Redesigning an antibody against a Streptomyces Trm112 family protein

The target is a Trm112 family protein from Streptomyces: MEKEDPLLKLLVCPLDKGTLILNPSGNSLYNPRLCLRYPVIHNVPQLLPTSGEPVSDEEITSLTSHPHTLA

The starting antibody Fv, numbered sequentially along each chain, is: VH: EVQLVQSGAEVKKPGDSLKISCKGSGYNIANYLIGWVRQKPGKGLEWMGIILSAISFIRYSPSSLGQVSISVDKSISTAYLQWSSLKASDTAMYYCARTLGDASKDDVTYAYAYWGQGTLVTVSS VL: QSVLTQPPSVSAAPGQKVTISCSGSNSDIGDNDVSWYQQLPETAPKLLIYENNKRASGIPDRFSGSKSGTSATLGITGLQTGDEADYYCGTLIGDTFLMVFGTGTKVTVL

Computed backbone of the complex, before any changes:
């Protein structure tokens, strides 16, 4: 999934309805508030609540604390 | 038929450990948000926490965090609320509740549609 | 932290209407769906209304819900003696993913 995809503005976490962050490789969407990731499979976000996977605070921090990694 | 059946009343002393149970039937417990709600004598409802065990997602209220543990044994369709050391202030009725929507079907609604009958926990010295 | 404030009590004669307010903030009621619960004496709570205005299965249409801004309202028309209970609103606090209940309202049928 491309980082400039206009669909990103429409996608929300199925649990808290908040915004999601796409990882640099475009294959995962993150909820940094609940520490969850959702896979993007064949360019299709998997946004069922049960498609979520818990992630560590370190994984979230590395995604959000380096602004140049968003490039 | 959706049911939640809780374990029986408990009389305990401060410092005792306790694990109370909530057995769900008629659905796959792992795919539903299961919450715990307490009601102290003469008081209102207080949300304690919630679990979606299919993905090991757990959230606690600020007052419950570090004070209790919420878990699910999926093999016997049973949720648990557990204390390592009870206090007299833990005296309350404890309810488990299941949300309306199935989390495997993109229909999560934060409304507790099904409630257990309650477990009265009395902690006295 | 967030508090959903309800009047402590309301009362009316049989057949009349009561309304119960639930006051909160943008981060709870404003941004999130409201549910309403009935707790009859010595029983577990029962869901009445979810998603602001939808009745749960088996709930008669004399129970209604609405939301405007940071406030929600439960309406009970055709009040019956069996409606004498405690009533609670509930919602999610979106920023912290904390679910909260209102302070509760006792309905008395005169």
């Amino acid at each position: 999934m491309e980082k400039e995809d206009p669909l990103l503005k429409l996608l929300v976490c199925p649990l808290d309805k908040g915004t999601l962050i796409l990882n640099p490789s475009g294959n995962s969407l993150y909820n940094p508030r609940l520490c969850l990731r959702y896979p993007v499979i064949h360019n299709v976000p998997q946004l069922l609540p049960t498609s979520g996977e818990p992630v560590s605070d370190e994984e979230i921090t590395s995604l959000t604390s380096h602004p140049h990694t968003l490039a | 038929e959706v049911q939640l059946v809780q374990s029986g009343a408990e009389v305990k002393k401060p410092g005792d450990s306790l694990k109370i149970s909530c057995k769900g039937s008629g659905y796959n417990i792992a795919n539903y948000l299961i919450g715990w709600v307490r009601q102290k004598p003469g008081k209102g409802l207080e949300w304690m926490g919630i679990i979606l065990s299919a993905i090991s997602f757990i959230r606690y209220s600020p007052s419950s965090l570090g004070q209790v543990s919420i878990s699910v044994d999926k093999s016997i369709s049973t949720a648990y609320l557990q204390w390592s050391s009870l206090k007299a202030s833990d005296t309350a009725m404890y309810y488990c509740a299941r949300t309306l929507g199935d989390a495997s079907k993109d229909d999560v609604t934060y409304a507790y549609a099904y409630w257990g009958q309650g477990t009265l926990v009395t902690v006295s010295s | 932290q967030s508090v959903l404030t309800q009047p402590p009590s309301v009362s009316a004669a049989p057949g009349q209407k009561v309304t119960i307010s639930c006051s909160g903030s943008n981060s709870d009621i404003g941004d999130n769906d409201v549910s309403w619960y009935q707790q009859l004496p010595e029983t577990a709570p029962k869901l009445l209304i979810y998603e602001n205005n939808k009745r749960a299965s088996g709930i008669p249409d004399r129970f209604s819900g609405s939301k405007s801004g940071t406030s929600a309202t439960l309406g009970i028309t055709g009040l019956q003696t069996g409606d004498e209970a405690d009533y609670y609103c509930g919602t999610l606090i979106g920023d912290t993913f904390l679910m909260v209940f209102g302070t509760g309202t006792k309905v008395t049928v005169l």

All structures and binding effects described here are predictions, not measurements.

The first candidate makes two heavy-chain changes, Ile55Met and Phe57Arg, both in the CDR-H2 loop. Ile55 rests against the target's Thr50 and Gly52, while Phe57 covers its Leu15, Leu34 and Leu36. The pair is predicted to bind worse. The antibody adopts a different pose, with Met55 on the target's Leu34 and Leu36 and Arg57 hydrogen bonding to the backbone of Leu34 and Cys35. A cluster of leucines probably suits an aromatic ring better than a charged group, though either change could be responsible.

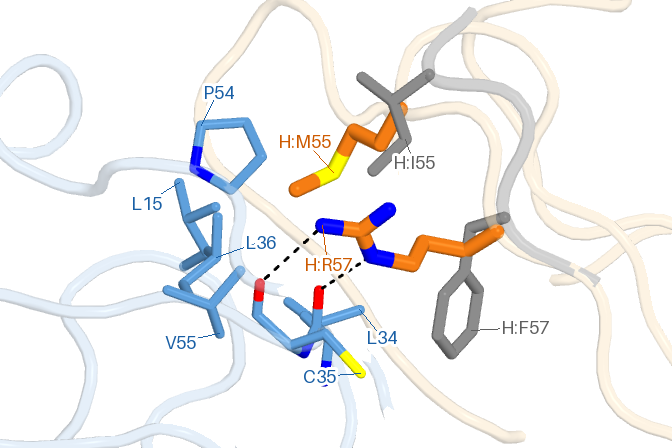
Heavy-chain Phe57Arg and Ile55Met near target Leu15, Leu34, Cys35 and Leu36, with the old binder laid onto the new pose (old side chains gray, new ones orange, target residues blue). Only one of the repeated predictions is pictured each time, with dashes for its possible hydrogen bonds; the text follows the consensus of the predictions, so the two can differ.

Returning to the starting design, the next candidate carries heavy-chain Ser56Asn and Asp106Leu. Ser56 grazes the target's Pro54, and Asp106, in CDR-H3, lies against its Leu48. The candidate ranks about the same and is set aside. Both new residues keep those contacts, while light-chain Phe97 loses the target's Asp16. A hydrophobic partner for Leu48 brings no evident gain in this pairing.

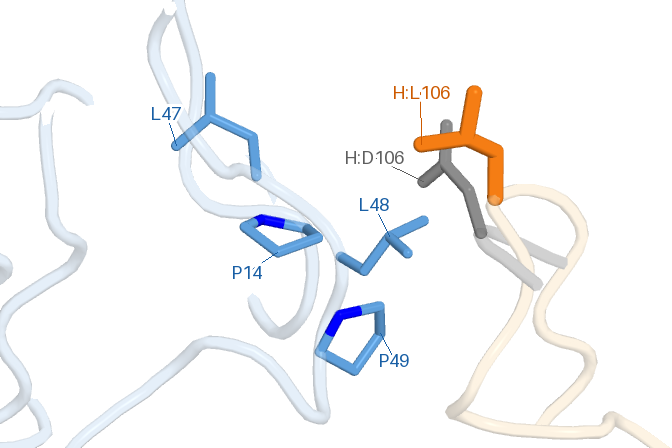
Heavy-chain Asp106Leu beside target Leu47, Leu48 and Pro49.

Heavy-chain Asn31Arg and Ser104Phe alter the rim of the interface. Asn31, in CDR-H1, just reaches the target's Thr50, and Ser104, in CDR-H3, brushes Leu48 and Thr50. This candidate comes out far behind in the prediction. It yields no reliable structure, so crowding by the two larger side chains is only a possible explanation.

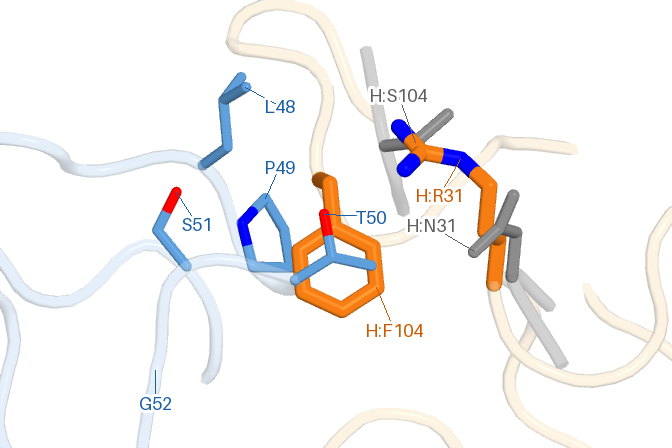
Heavy-chain Ser104Phe and Asn31Arg laid onto the earlier pose, near target Leu48, Pro49 and Thr50.

Next, heavy-chain Ile55Phe is paired with light-chain Phe97Leu. Ile55 sits on the target's Thr50 and Gly52, and Phe97, in CDR-L3, meets its Leu15, Asp16 and Leu34. Predicted binding is far worse, and the antibody cannot be placed with confidence. A ring may be too bulky at the first site, or a leucine too small to cover the second.

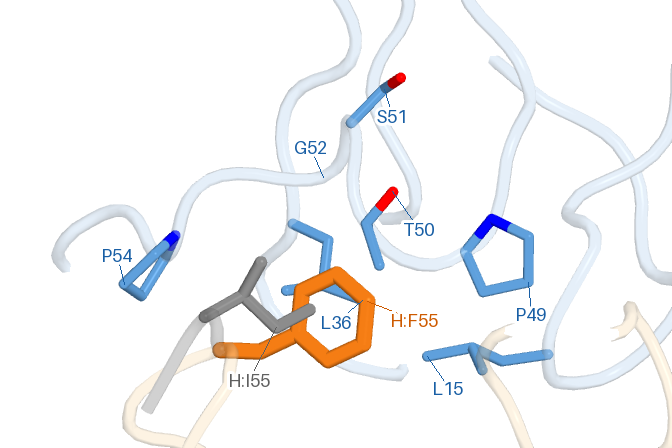
Heavy-chain Ile55Phe with target Leu36, Pro49, Thr50 and Gly52.

Heavy-chain Tyr110Lys is a single change in CDR-H3, where the tyrosine lies against the target's Leu15 and hydrogen bonds to its backbone. The lysine version ranks far worse, with no dependable model of the complex. Lysine can also donate a hydrogen bond, but it is flexible and charged, so the likely loss is a rigid ring that holds its donor in place beside a hydrophobic residue.

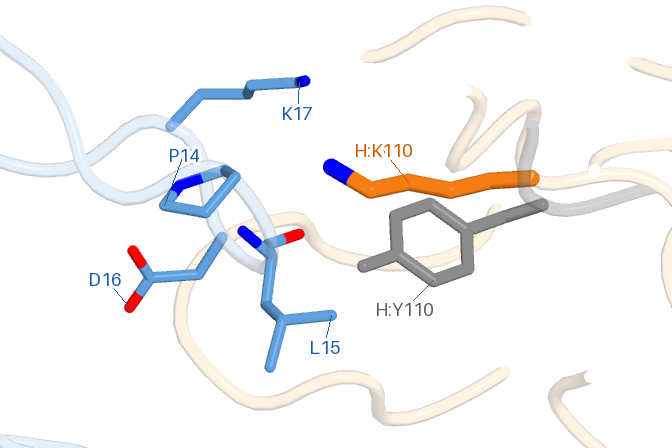
Heavy-chain Tyr110Lys laid onto the earlier pose, beside target Pro14, Leu15, Asp16 and Lys17.

Another candidate combines heavy-chain Leu52Phe with light-chain Gly94Leu. Leu52, in CDR-H2, contacts the target's Pro49, while Gly94, in CDR-L3, hardly reaches its Asp16. The combination is predicted to bind better and becomes the working design. Phe52 spans the target's Leu15 and Pro49, and Leu94 settles against Asp16. Meanwhile heavy-chain Asp106 lets go of the target's Leu48, and light-chain Phe97 of its Asp16. Both larger side chains plausibly fill empty space, although this candidate cannot divide the credit.

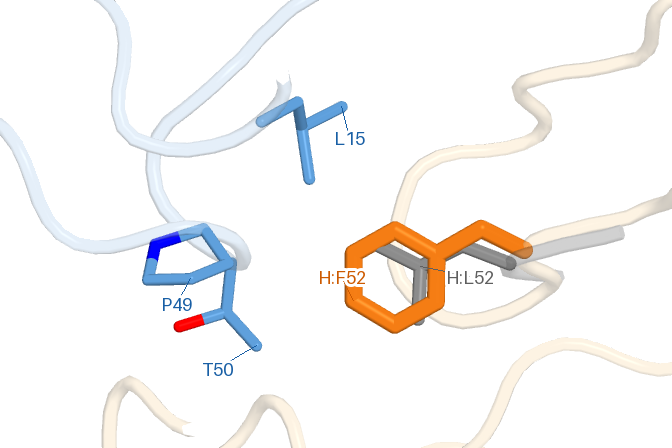
Heavy-chain Leu52Phe with target Leu15, Pro49 and Thr50.

On that background come heavy-chain Ile55Arg and Arg59His. Ile55 still touches the target's Thr50 and Gly52, and Arg59, also in CDR-H2, leans on its Leu34 and hydrogen bonds to that residue's backbone. The result ranks far worse and gives no trustworthy pose. Arginine may be hard to accommodate where a compact nonpolar residue sat, and histidine may be too short to reach the backbone.

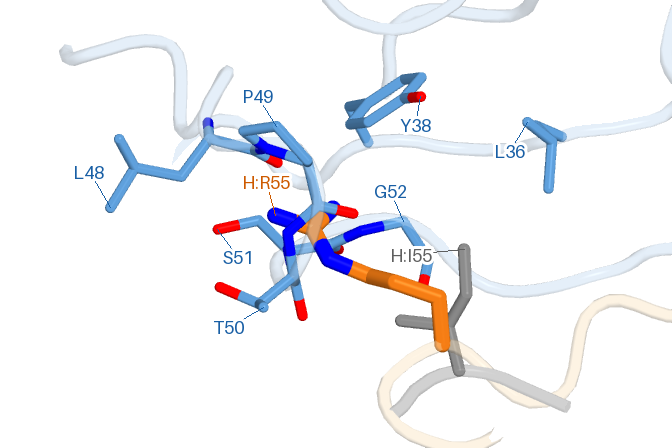
Heavy-chain Ile55Arg laid onto the earlier pose, near target Leu36, Thr50 and Gly52.

Heavy-chain Ala54Tyr replaces a small CDR-H2 residue that only skims the target's Thr50. It comes out ahead in the prediction and joins the working design. The tyrosine presses against Thr50, heavy-chain Asp106 regains the target's Leu48, and heavy-chain Phe52 gives up its Leu15. As the only change, Tyr54 earns the credit, probably because its ring covers threonine surface that a methyl group cannot reach.

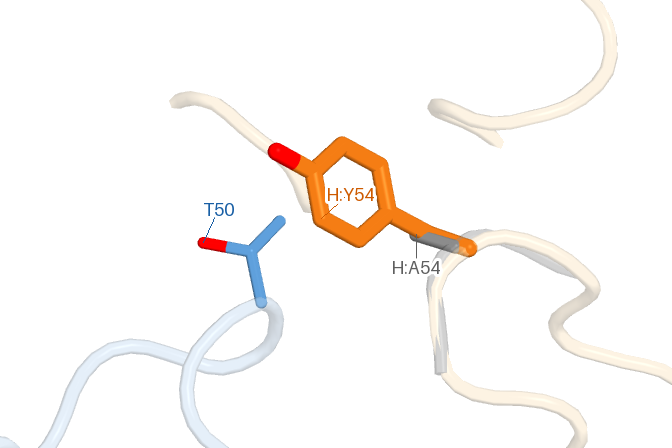
Heavy-chain Ala54Tyr next to target Thr50.

Heavy-chain Ala103Gly and light-chain Leu94Phe are then tried together. Ala103, in CDR-H3, sits against the target's Pro49, and Leu94 against its Asp16. This pair is predicted to bind far worse, and its placement is uncertain. Glycine removes a methyl group and may loosen the loop, while phenylalanine may not fit where leucine does.

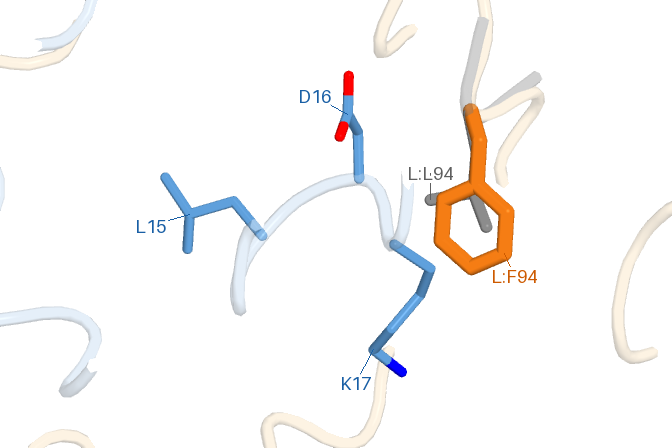
Light-chain Leu94Phe near target Leu15, Asp16 and Lys17.

The following candidate has heavy-chain Leu33Phe and light-chain Asp95Arg. Leu33, in CDR-H1, has no consistent contact with the target, and Asp95, in CDR-L3, grazes the target's Arg33. It ranks better, so both changes enter the working design. Phe33 now reaches the target's Leu15, whereas Arg95 remains at the fringe of Arg33. The new hydrophobic contact is the more natural explanation, since two neighboring arginines offer no charge attraction, but neither change is tested alone.

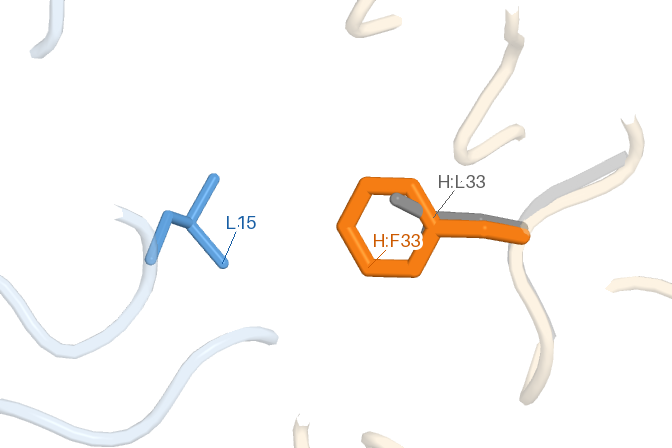
Heavy-chain Leu33Phe beside target Leu15.

Heavy-chain Phe52Leu restores the original residue where the ring rests on the target's Pro49. The reversal is predicted to bind worse, and Phe52 stays. Leucine now makes only glancing contact with the proline. This isolates a benefit of Phe52, consistent with the way aromatic faces often stack on proline rings.

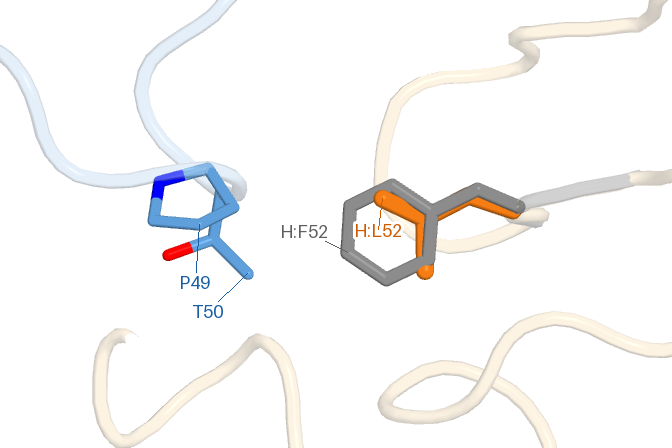
Heavy-chain Phe52Leu with target Pro49 and Thr50.

Two CDR-H3 changes follow, heavy-chain Val108Asn and Tyr110Gln. Val108 lightly touches the target's Pro14, Leu15, Lys17 and Pro49, and Tyr110 holds its hydrogen bond to the Leu15 backbone. In the prediction, this candidate falls far behind. Neither amide keeps a stable contact, although heavy-chain Phe52 gains the target's Thr50. Together with the earlier lysine result, this points to the loss of Tyr110 as a likely cause.

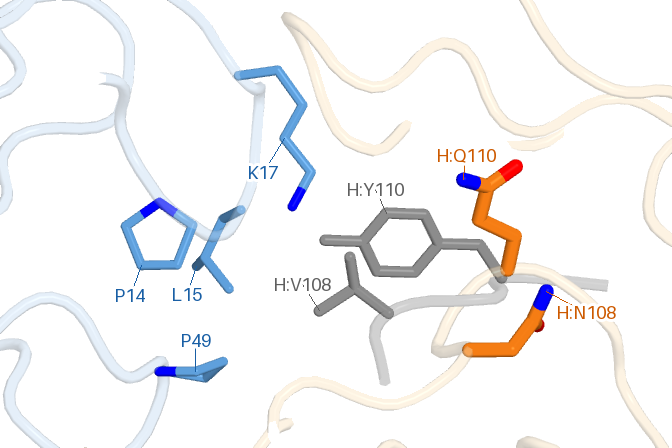
Heavy-chain Val108Asn and Tyr110Gln near target Pro14, Leu15, Lys17 and Pro49.

Heavy-chain Val108Tyr comes with light-chain Arg95Gln. The valine sits loosely among the target's Pro14, Leu15, Lys17 and Pro49, and the arginine skims its Arg33. The pair ranks far worse. Tyr108 lies against both prolines and Gln95 brushes the target's Asp16, Arg33 and Leu34, but heavy-chain Asp106 loses Leu48 and Pro49. The large ring may win its own contacts by displacing part of CDR-H3, though a cost from Gln95 cannot be excluded.

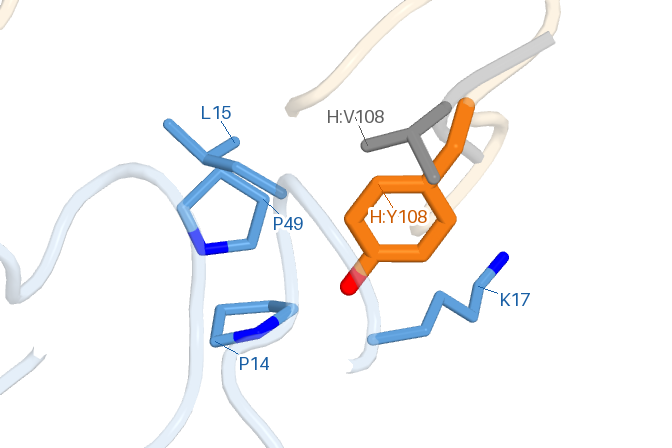
Heavy-chain Val108Tyr among target Pro14, Leu15, Lys17 and Pro49.

Heavy-chain Ile55Gly and light-chain Leu94Tyr replace, respectively, the side chain on the target's Thr50 and Gly52 and the one on its Asp16. Binding is predicted to be far worse, and no convincing complex emerges. Every candidate that replaces Ile55 has fallen behind, as have both with a ring at light-chain position 94. That suggests both sites prefer branched aliphatic residues, but each case includes a second change.

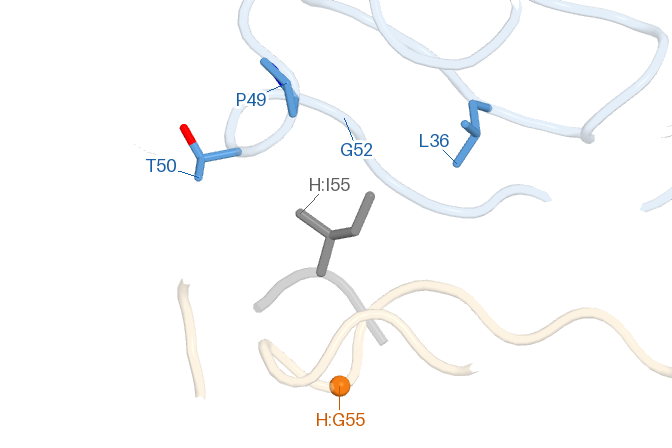
Heavy-chain Ile55Gly laid onto the earlier pose, near target Leu36, Pro49, Thr50 and Gly52.

Heavy-chain Tyr54Phe removes the hydroxyl from the ring lying on the target's Thr50. It comes out about level in the prediction, and the working design keeps tyrosine. Phe54 holds the same contact, and heavy-chain Phe52 also reaches Thr50. The benefit at position 54 therefore seems to come from the ring, with little need for the hydroxyl.

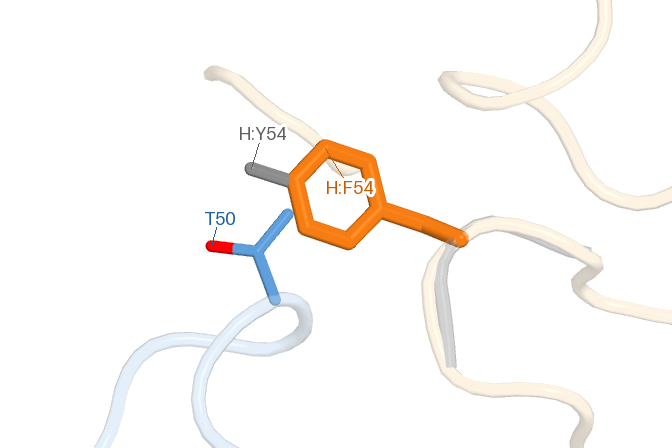
Heavy-chain Tyr54Phe next to target Thr50.

Heavy-chain Phe52Leu and light-chain Leu94Gly undo two earlier changes, at residues that meet the target's Pro49 and Asp16 respectively. The double reversal ranks far worse. Leu52 only grazes Pro49, Gly94 scarcely reaches Asp16 and Leu34, and light-chain Phe97 loses the target's Leu15. Because the drop is larger than for Phe52Leu alone, Leu94 appears to contribute too, perhaps partly by steadying CDR-L3.

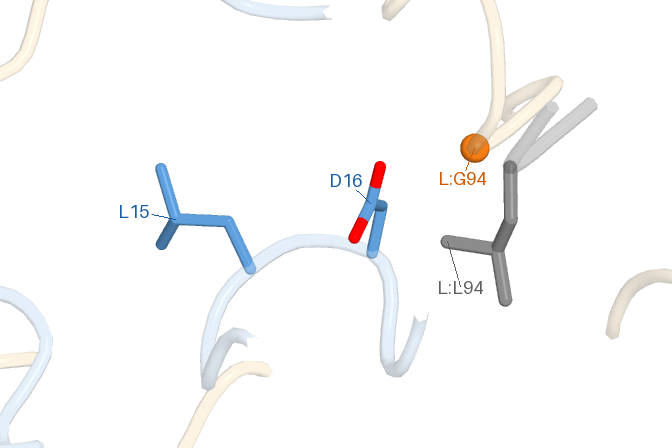
Light-chain Leu94Gly beside target Leu15 and Asp16.

Heavy-chain Arg59Trp and Val108Gln change two lightly engaged residues. By now Arg59 only brushes the target's Arg33, while Val108 skims its Pro14, Leu15, Lys17 and Pro49. Predicted binding is essentially unchanged, and neither change is kept. Trp59 rests on the target's Leu34, and Gln108 contacts Pro14 and hydrogen bonds to its backbone. The contacts do not explain why these additions bring no gain.

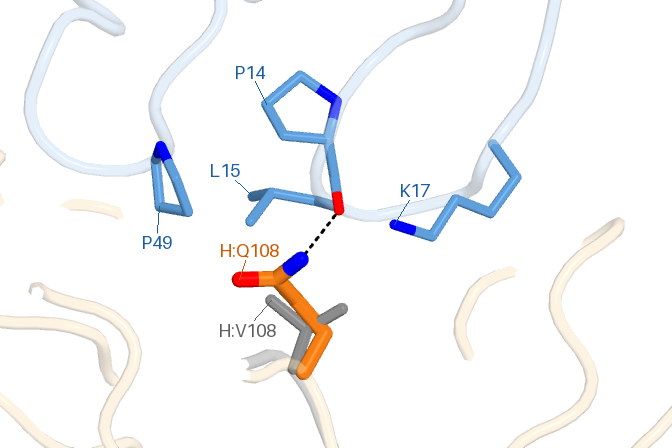
Heavy-chain Val108Gln with target Pro14, Leu15, Lys17 and Pro49.

Heavy-chain Tyr54Ala and light-chain Leu94Gly trim the side chains on the target's Thr50 and Asp16 back to their starting forms. The candidate comes out behind in the prediction. Ala54 keeps only a faint contact with Thr50, as does Gly94 with Asp16 and Leu34. Heavy-chain Arg59 recovers its hydrogen bond to the target's Leu34 backbone, but that apparently does not make up for the lost packing.

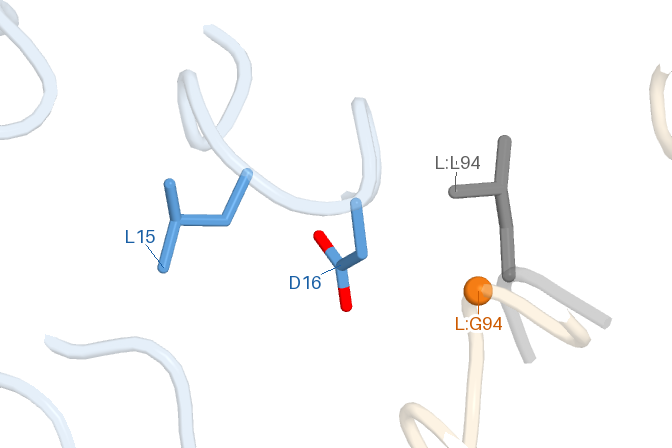
Light-chain Leu94Gly near target Leu15 and Asp16.

The best design overall carries heavy-chain Leu33Phe, Leu52Phe and Ala54Tyr with light-chain Gly94Leu and Asp95Arg. It is predicted to bind far better than the starting antibody, and its interface is modelled with confidence.

Its sequence is: VH: EVQLVQSGAEVKKPGDSLKISCKGSGYNIANYFIGWVRQKPGKGLEWMGIIFSYISFIRYSPSSLGQVSISVDKSISTAYLQWSSLKASDTAMYYCARTLGDASKDDVTYAYAYWGQGTLVTVSS VL: QSVLTQPPSVSAAPGQKVTISCSGSNSDIGDNDVSWYQQLPETAPKLLIYENNKRASGIPDRFSGSKSGTSATLGITGLQTGDEADYYCGTLILRTFLMVFGTGTKVTVL

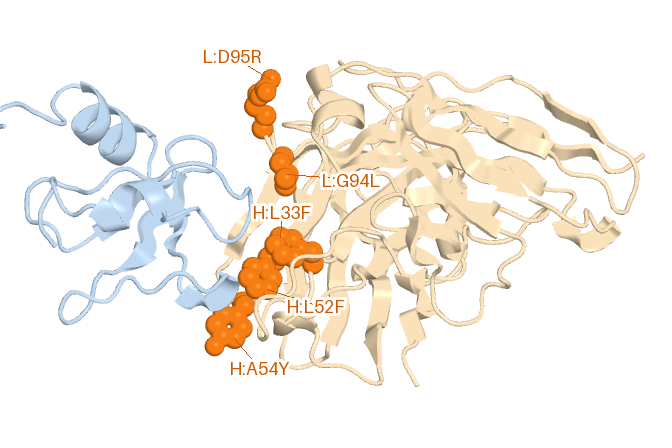
The whole final complex, with the target in pale blue, the binder in pale orange and side chains that differ from the start as orange spheres.

Against this target, the predictions favor aromatic and aliphatic packing on two patches. Around the target's Pro49 and Thr50, they favor phenylalanine at heavy-chain 52 and tyrosine or phenylalanine at heavy-chain 54, supported by heavy-chain Ile55 and Ala103. Heavy-chain Asp106 borders this patch, though leucine seems tolerated there. Around the target's Leu15, Leu34 and Leu36, the favored design uses the rings of heavy-chain Phe33 and Phe57 and light-chain Phe97. Heavy-chain Tyr110 supplies a hydrogen bond to the Leu15 backbone, and light-chain Leu94 covers the target's neighboring Asp16.

The predictions most clearly disfavor lysine in place of heavy-chain Tyr110 and a return to smaller residues at heavy-chain 52 and 54. On the weaker evidence of paired changes, they also disfavor replacing heavy-chain Ile55, putting a charge at heavy-chain 57, and placing glycine or an aromatic ring at light-chain 94. Extra bulk is no general remedy, as candidates with rings at heavy-chain 104 or 108 rank far worse. The predictions favor larger side chains where they appear to fill a gap while leaving the main contacts in place.